# Fitting a minibinder to a Pseudomonas tail fiber assembly protein

The starting design is a 66-residue minibinder whose three helices lie against a Pseudomonas tail fiber assembly protein. Its second helix follows the target's strands and loops, its third covers a hydrophobic helical patch, and its first reaches both regions.

Target: MYVQFDDETQAKIITVFSEPQDPEFWPNQGEVDEADQRYIDFLSLLTPSALVVAQAERDRLLGVAALAIAPLQDAVDLDEATDDEVALLKNWKTFRVAVNRVSQQAAYPEDIDWPVAPRLA

Starting design: SVYDSFLARLRSLDKDGLLRYRKVFRENLKYYEELARKDSEGAYIPVVEVIKFQISLVEMEIALYN

Here is the predicted structure of the unmutated complex.
Amino acid sequence: MYVQFDDETQAKIITVFSEPQDPEFWPNQGEVDEADQRYIDFLSLLTPSALVVAQAERDRLLGVAALAIAPLQDAVDLDEATDDEVALLKNWKTFRVAVNRVSQQAAYPEDIDWPVAPRLA
Amino acid sequence: SVYDSFLARLRSLDKDGLLRYRKVFRENLKYYEELARKDSEGAYIPVVEVIKFQISLVEMEIALYN
């Protein structure tokens, strides 16, 4: 089967082809059989990497936080926030800071301690 | 990882390069789908699913390019 490696070491298959491609655009081509361990490893793309899963969850939580923070921040900026709204804003900002810092955890991305979102009012 | 190397390659491309990836990967998918249809042992089912996943990544990068 026709393949592309990620670089000249030929350690990692990143693509399979139906036929050989132009090597100027598709460098590091080769041919392997279906028993090659590098092909078997390539099939692991069916399971997203821990990093991909971590980045998707971080982006989701940042979006949730942004939607919760915007109206609370507007109320504070207009001097119209209640004491409860100020406290909730602080809790959401604390959550957003922790979400942005998950990549600093020692076991990132394989084992992440996700912060818990504040209760929605 | 293989995923990280593949994604890094996609993110290095301009829009014309991404469109070229999509075209070639659609051709790859057709080829391996035909092999999977002919193989009663299911040997090509996993590679068909990988190619579909790769196409979804290419489509995402095209959508985000602008």

Every structure and binding change here is a computational prediction, not an observation. Each step makes two replacements in the current lead, the best binder so far.

## Step 1

What follows from R to M at position 20 and Y to T at position 31? Predicted binding is essentially unchanged, so the starting design stays. Methionine gives up a salt bridge to target D22 but adds contact with target W26, perhaps in compensation. Threonine still touches target S18.

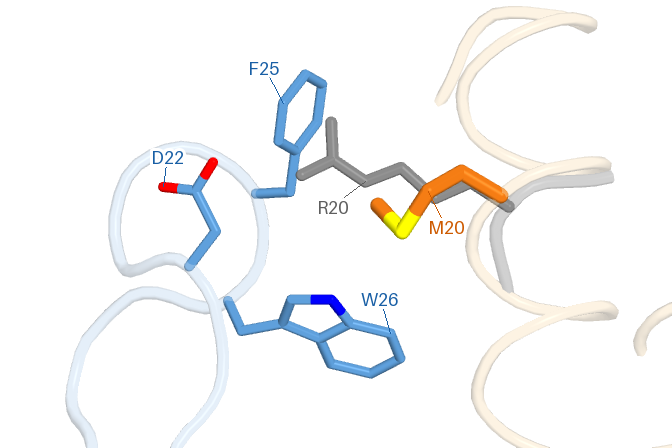
R to M at position 20 near target D22, F25 and W26, with the old side chain gray, the new orange and the target blue. In every panel, a dashed line is a polar contact in that particular model; the text follows the consensus of the predictions, so the two can differ.

## Step 2

What about Y to L at position 21 with V to S at position 24? The predicted effect is strongly negative, and the variant cannot be placed reliably. The original pair covers target F17, Q21, F25 and W26, a largely aromatic surface that smaller side chains probably leave exposed.

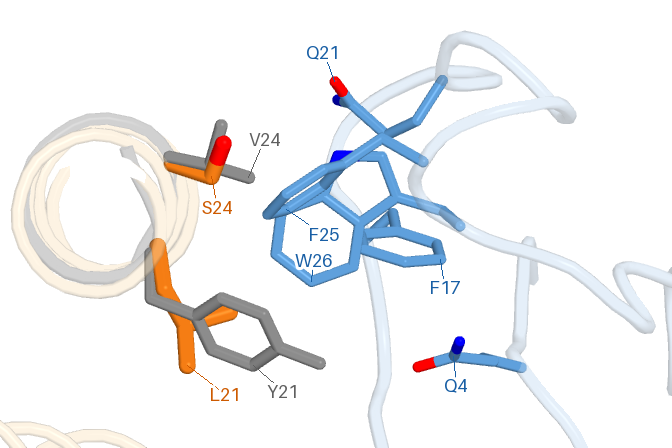
Replacements at positions 21 and 24, overlaid on the earlier pose, near target F17, Q21, F25 and W26.

## Step 3

How does R to G at position 20 fare with Y to Q at position 31? A much weaker binder is expected. Glutamine keeps contact with target S18, but glycine loses target D22 and F25 and only grazes W26. Its flexibility may also destabilize the helix.

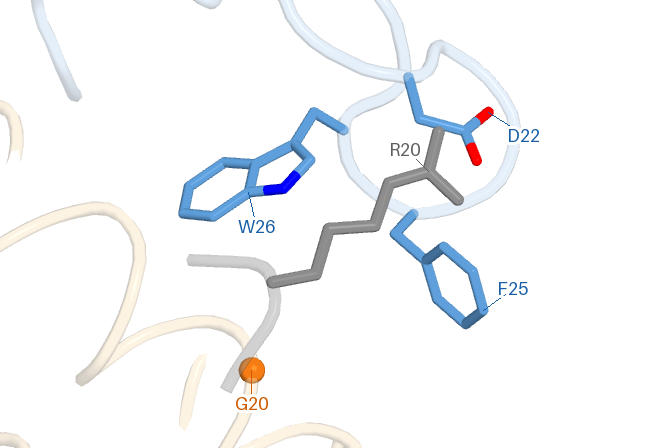
R to G at position 20, near target D22, F25 and W26.

## Step 4

And Y to K at position 32 with P to N at position 46? The predicted effect is sharply negative. Tyrosine rests against target M1 and V16 and hydrogen-bonds to the F17 backbone, whereas lysine finds no lasting partner. Position 46 moves from target L43 to L46, and binder Y44 loses target E34.

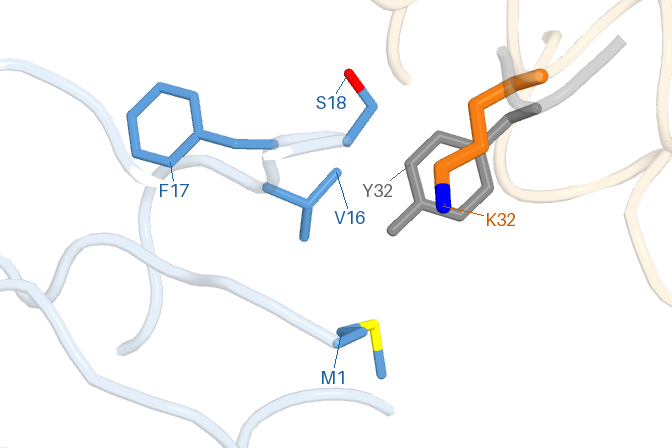
Y to K at position 32, near target M1, V16 and F17.

## Step 5

What do R to I at position 9 and E to F at position 49 do? This variant is expected to be a weaker binder. Isoleucine cannot keep arginine's hydrogen bond to the target F25 backbone, and phenylalanine merely brushes target L46, apparently offering little in return.

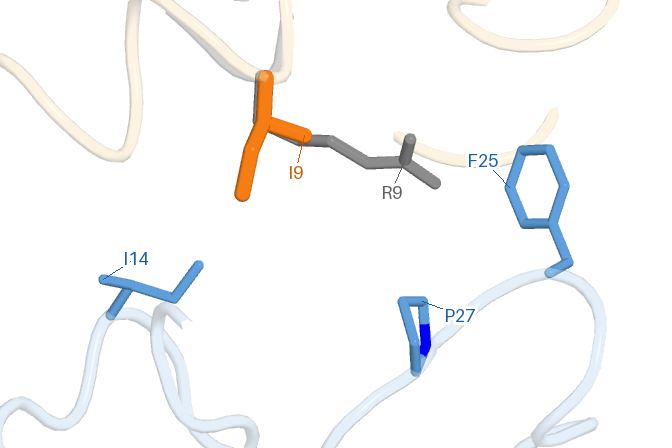
R to I at position 9, near target I14, F25 and P27.

## Step 6

How about V to F at position 2 with S to E at position 5? The predicted effect is positive, and this becomes the current lead. The ring trades target F42 for I14 while keeping K12 and L45. Glutamate swaps a hydrogen bond to target D6 for a salt bridge to target K12, despite D6's nearby negative charge. Either replacement could supply the gain.

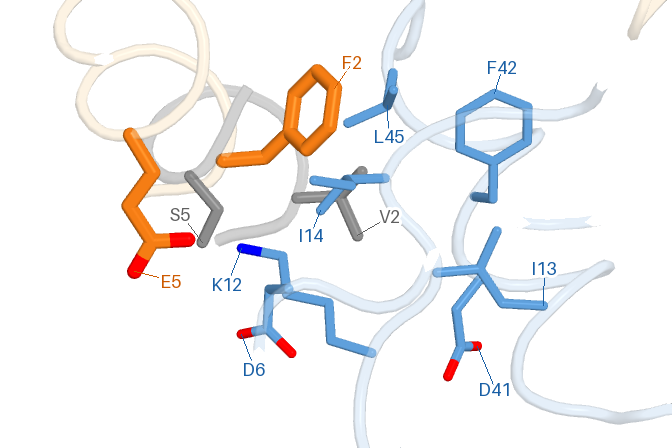
Replacements at positions 2 and 5, near target D6, K12, I14, F42 and L45.

## Step 7

What comes of F to Y at position 25 and I to L at position 51? The predicted effect is negative. Tyrosine gains a hydrogen bond to target T15 but loses target W26, while leucine stays against target V16. Binder V47 also leaves target Y39, so the new bond may not repay the lost packing.

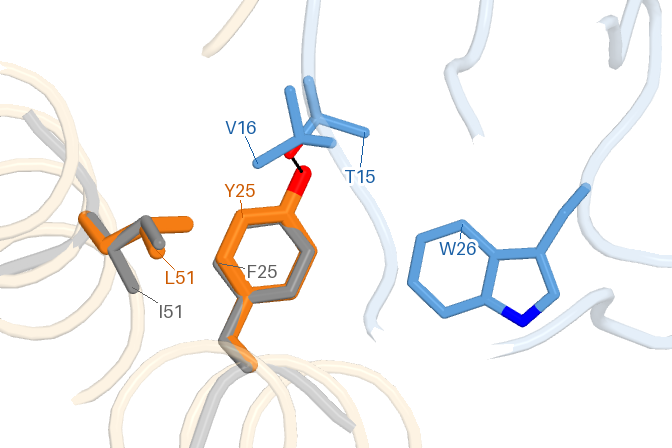
Replacements at positions 25 and 51, near target T15, V16 and W26.

## Step 8

Where do S to T at position 1 and R to M at position 20 take us? To a binder expected to be weaker. Threonine only skims target V52. Methionine exchanges target D22 and F25 for W26, making the lost salt bridge a plausible cost.

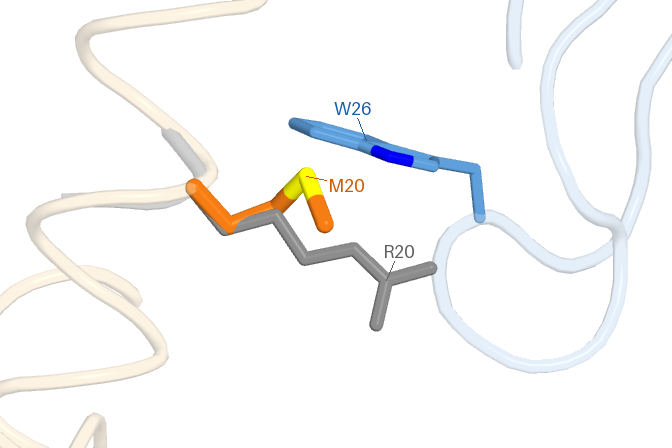
R to M at position 20 near target W26, with the old binder overlaid on the new pose.

## Step 9

What happens with F to L at position 25 and Y to F at position 32? The predicted effect is strongly negative, with no dependable bound arrangement. The old residues touch target T15 and W26, and M1 and V16, respectively. Losing either the first one's ring or the second one's hydroxyl could matter.

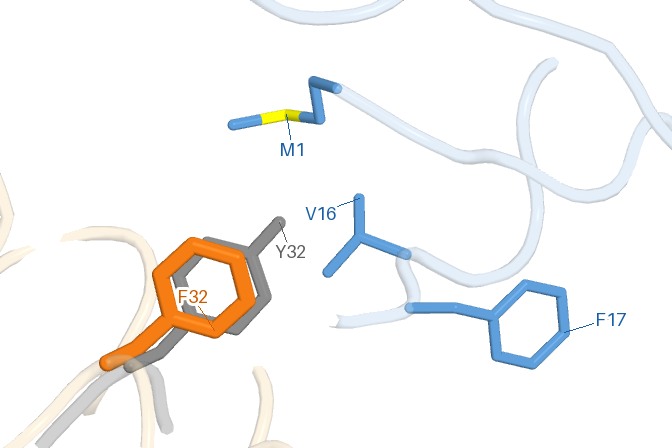
Y to F at position 32, near target M1, V16 and F17.

## Step 10

What of L to K at position 35 with V to A at position 50? This is expected to be a stronger binder, and both replacements carry forward. Lysine forms a salt bridge with target E34, where leucine had no steady partner. Alanine keeps only target L46, releasing F42 and L43.

The binder also shifts, perhaps because alanine leaves room: its R11 now pairs with target D59, its Y3 meets target L46, and its F53 reaches target P48.

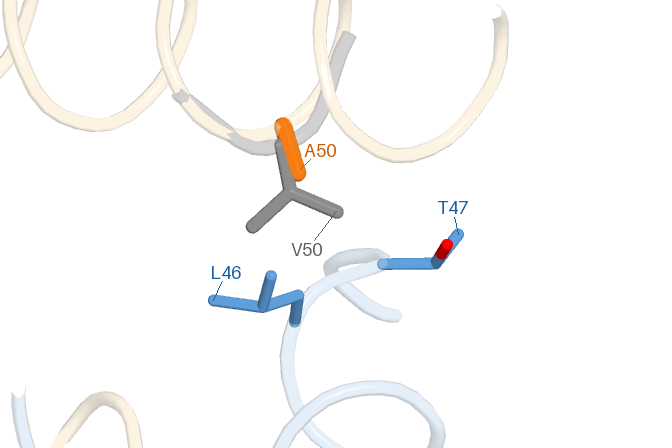
V to A at position 50 near target L46 and T47, with the old binder overlaid on the new pose.

## Step 11

How do R to L at position 20 and V to W at position 24 compare? The predicted effect is heavily negative. Leucine cannot pair with target D22, and tryptophan, despite its size, loses target F17. Binder F25 also leaves target T15 and W26, possibly through crowding.

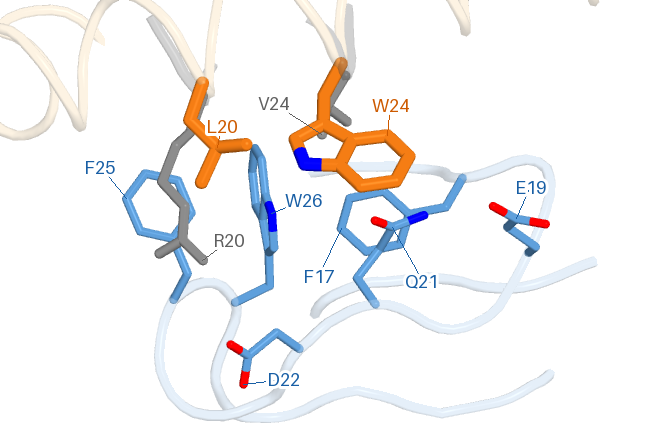
Replacements at positions 20 and 24, near target F17, Q21, D22, F25 and W26.

## Step 12

And R to V at position 9 with R to M at position 20? A far weaker binder is expected. Valine loses target I14, and methionine loses the D22 salt bridge. The bridge from binder R11 to target D59 also disappears. Since step 1 tolerates this methionine, valine or the changed context probably contributes.

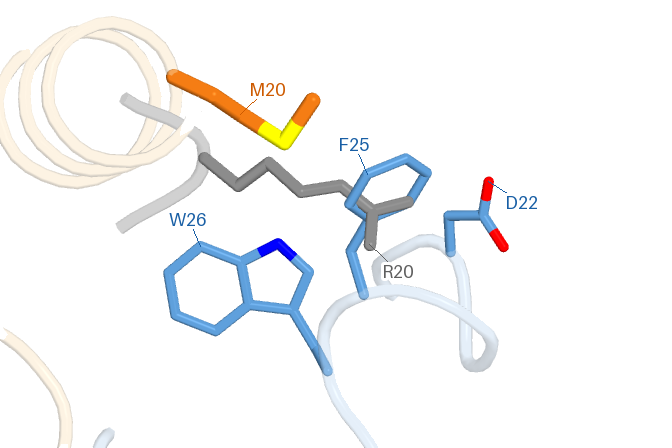
R to M at position 20, near target D22, F25 and W26.

## Step 13

What results from F to L at position 2 and Y to F at position 3? The predicted effect is large and negative. Position 2 trades target F42 and L46 for I14. Without its hydroxyl, position 3 loses a hydrogen bond to the target L46 backbone and retains only V52. The binder shifts, suggesting this pair helps seat it.

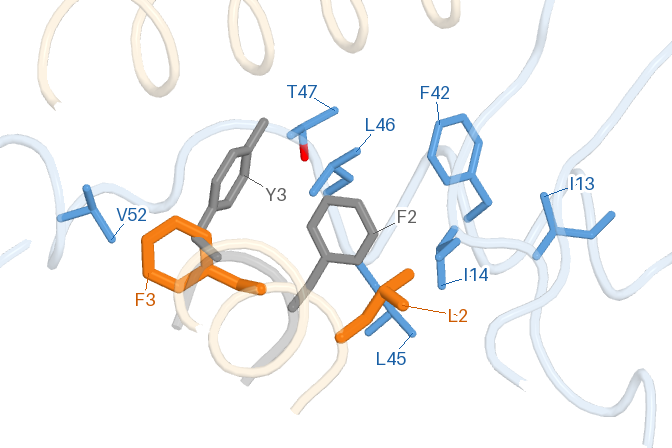
Replacements at positions 2 and 3, near target I14, F42, L45, L46 and V52.

## Step 14

How does R to N at position 11 go with A to I at position 50? The variant is expected to be a much weaker binder. Asparagine drops the salt bridge to target D59. Isoleucine adds target F42 and L43, but its bulk may explain why binder F2 and Y3 lose interactions with target L46.

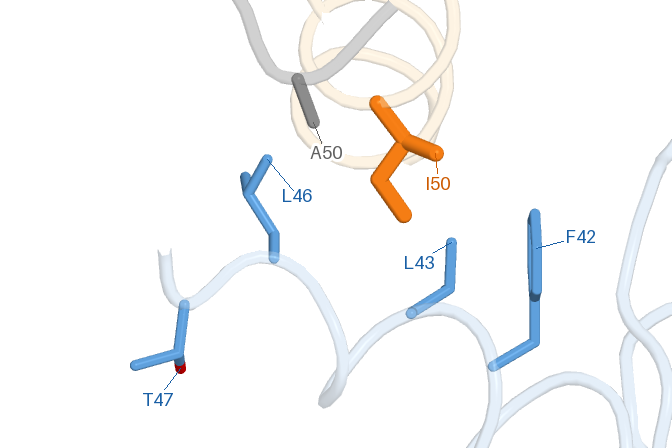
A to I at position 50, near target F42, L43 and L46.

## Step 15

What about E to K at position 27 with A to V at position 50? The predicted effect is strongly negative, although lysine turns a like-charge encounter with target E19 into a salt bridge. Valine touches more of the hydrophobic patch, but the binder moves, and its F2 and Y3 slip off target L46. As in step 14, added bulk is the suspect.

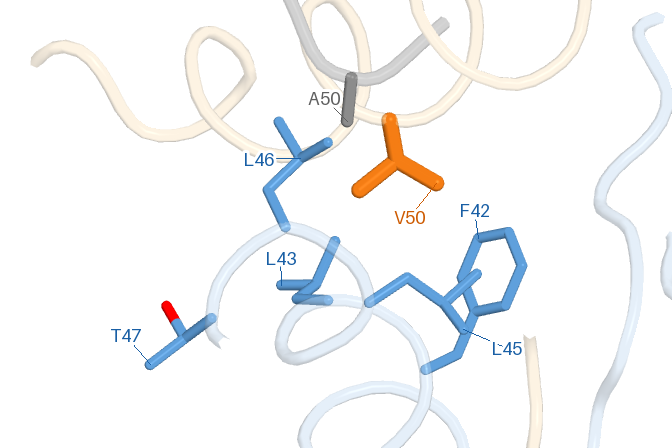
A to V at position 50, near target F42, L43, L45 and L46.

## Step 16

What do Y to M at position 31 and L to M at position 64 bring? The predicted effect is positive, and the current lead takes both. Flexible M31 reaches target M1 as well as S18, while position 64 lets go of target G63. Elsewhere, binder N28 and Y32 gain contacts and binder F25 loses them, so the contacts give no clear explanation.

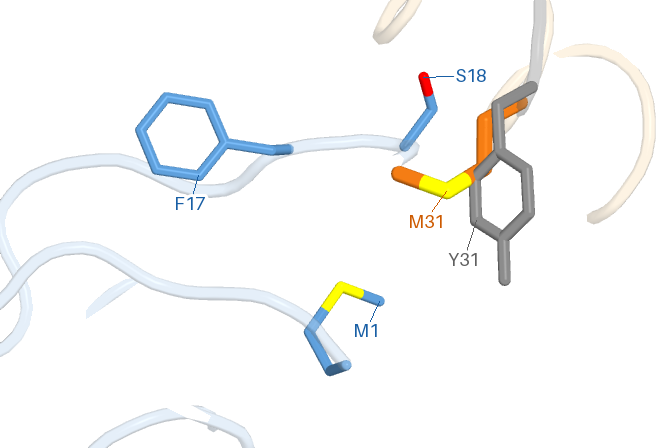
Y to M at position 31, near target M1, F17 and S18.

## Step 17

What follows from Y to L at position 3 and F to N at position 53? A weaker binder is expected, so neither is kept. The two rings together cover target L46, P48, V52, V53 and A56. Neither smaller replacement holds a steady contact, which likely accounts for the loss.

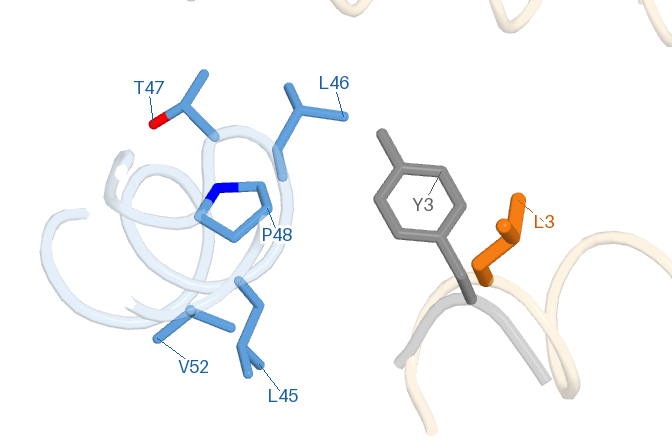
Y to L at position 3, near target L46, P48 and V52.

## What this target wants

The best design comes from step 16, retains the replacements from steps 6 and 10, and is expected to be a far stronger binder than the start.

Final design: SFYDEFLARLRSLDKDGLLRYRKVFRENLKMYEEKARKDSEGAYIPVVEAIKFQISLVEMEIAMYN

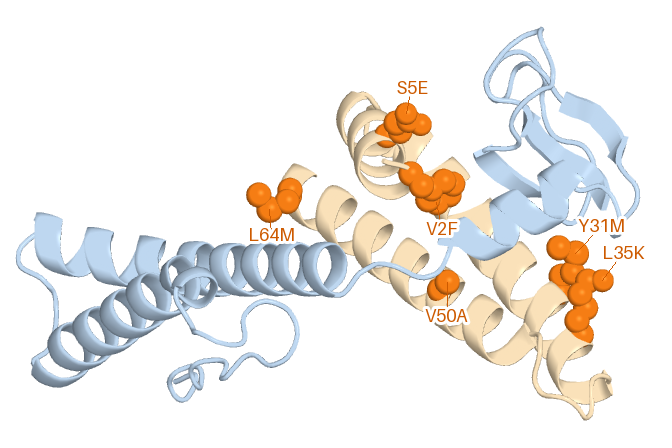
The final complex, with the target pale blue, the binder pale orange and side chains changed from the start as orange spheres.

The predictions favor aromatic side chains at binder positions 2, 3 and 53 against the target's hydrophobic stretch from F42 to A56, with a small alanine at 50. Along the second helix, they favor Y21 and a compact V24 against the target's aromatic residues, a flexible M31, and tyrosine at 32. Binder N28, never varied, hydrogen-bonds to the target backbone.

Around these contacts, the favored design matches charges: binder E5, R11, R20 and K35 pair with target K12, D59, D22 and E34, respectively.

Because replacements come in pairs, individual roles remain inferences. Still, the predictions argue against shrinking the rings at binder positions 2, 3, 21 and 53, removing the arginines at 9, 11 and 20, or enlarging positions 24 and 50. They favor a new contact when the rest of the binder stays well seated.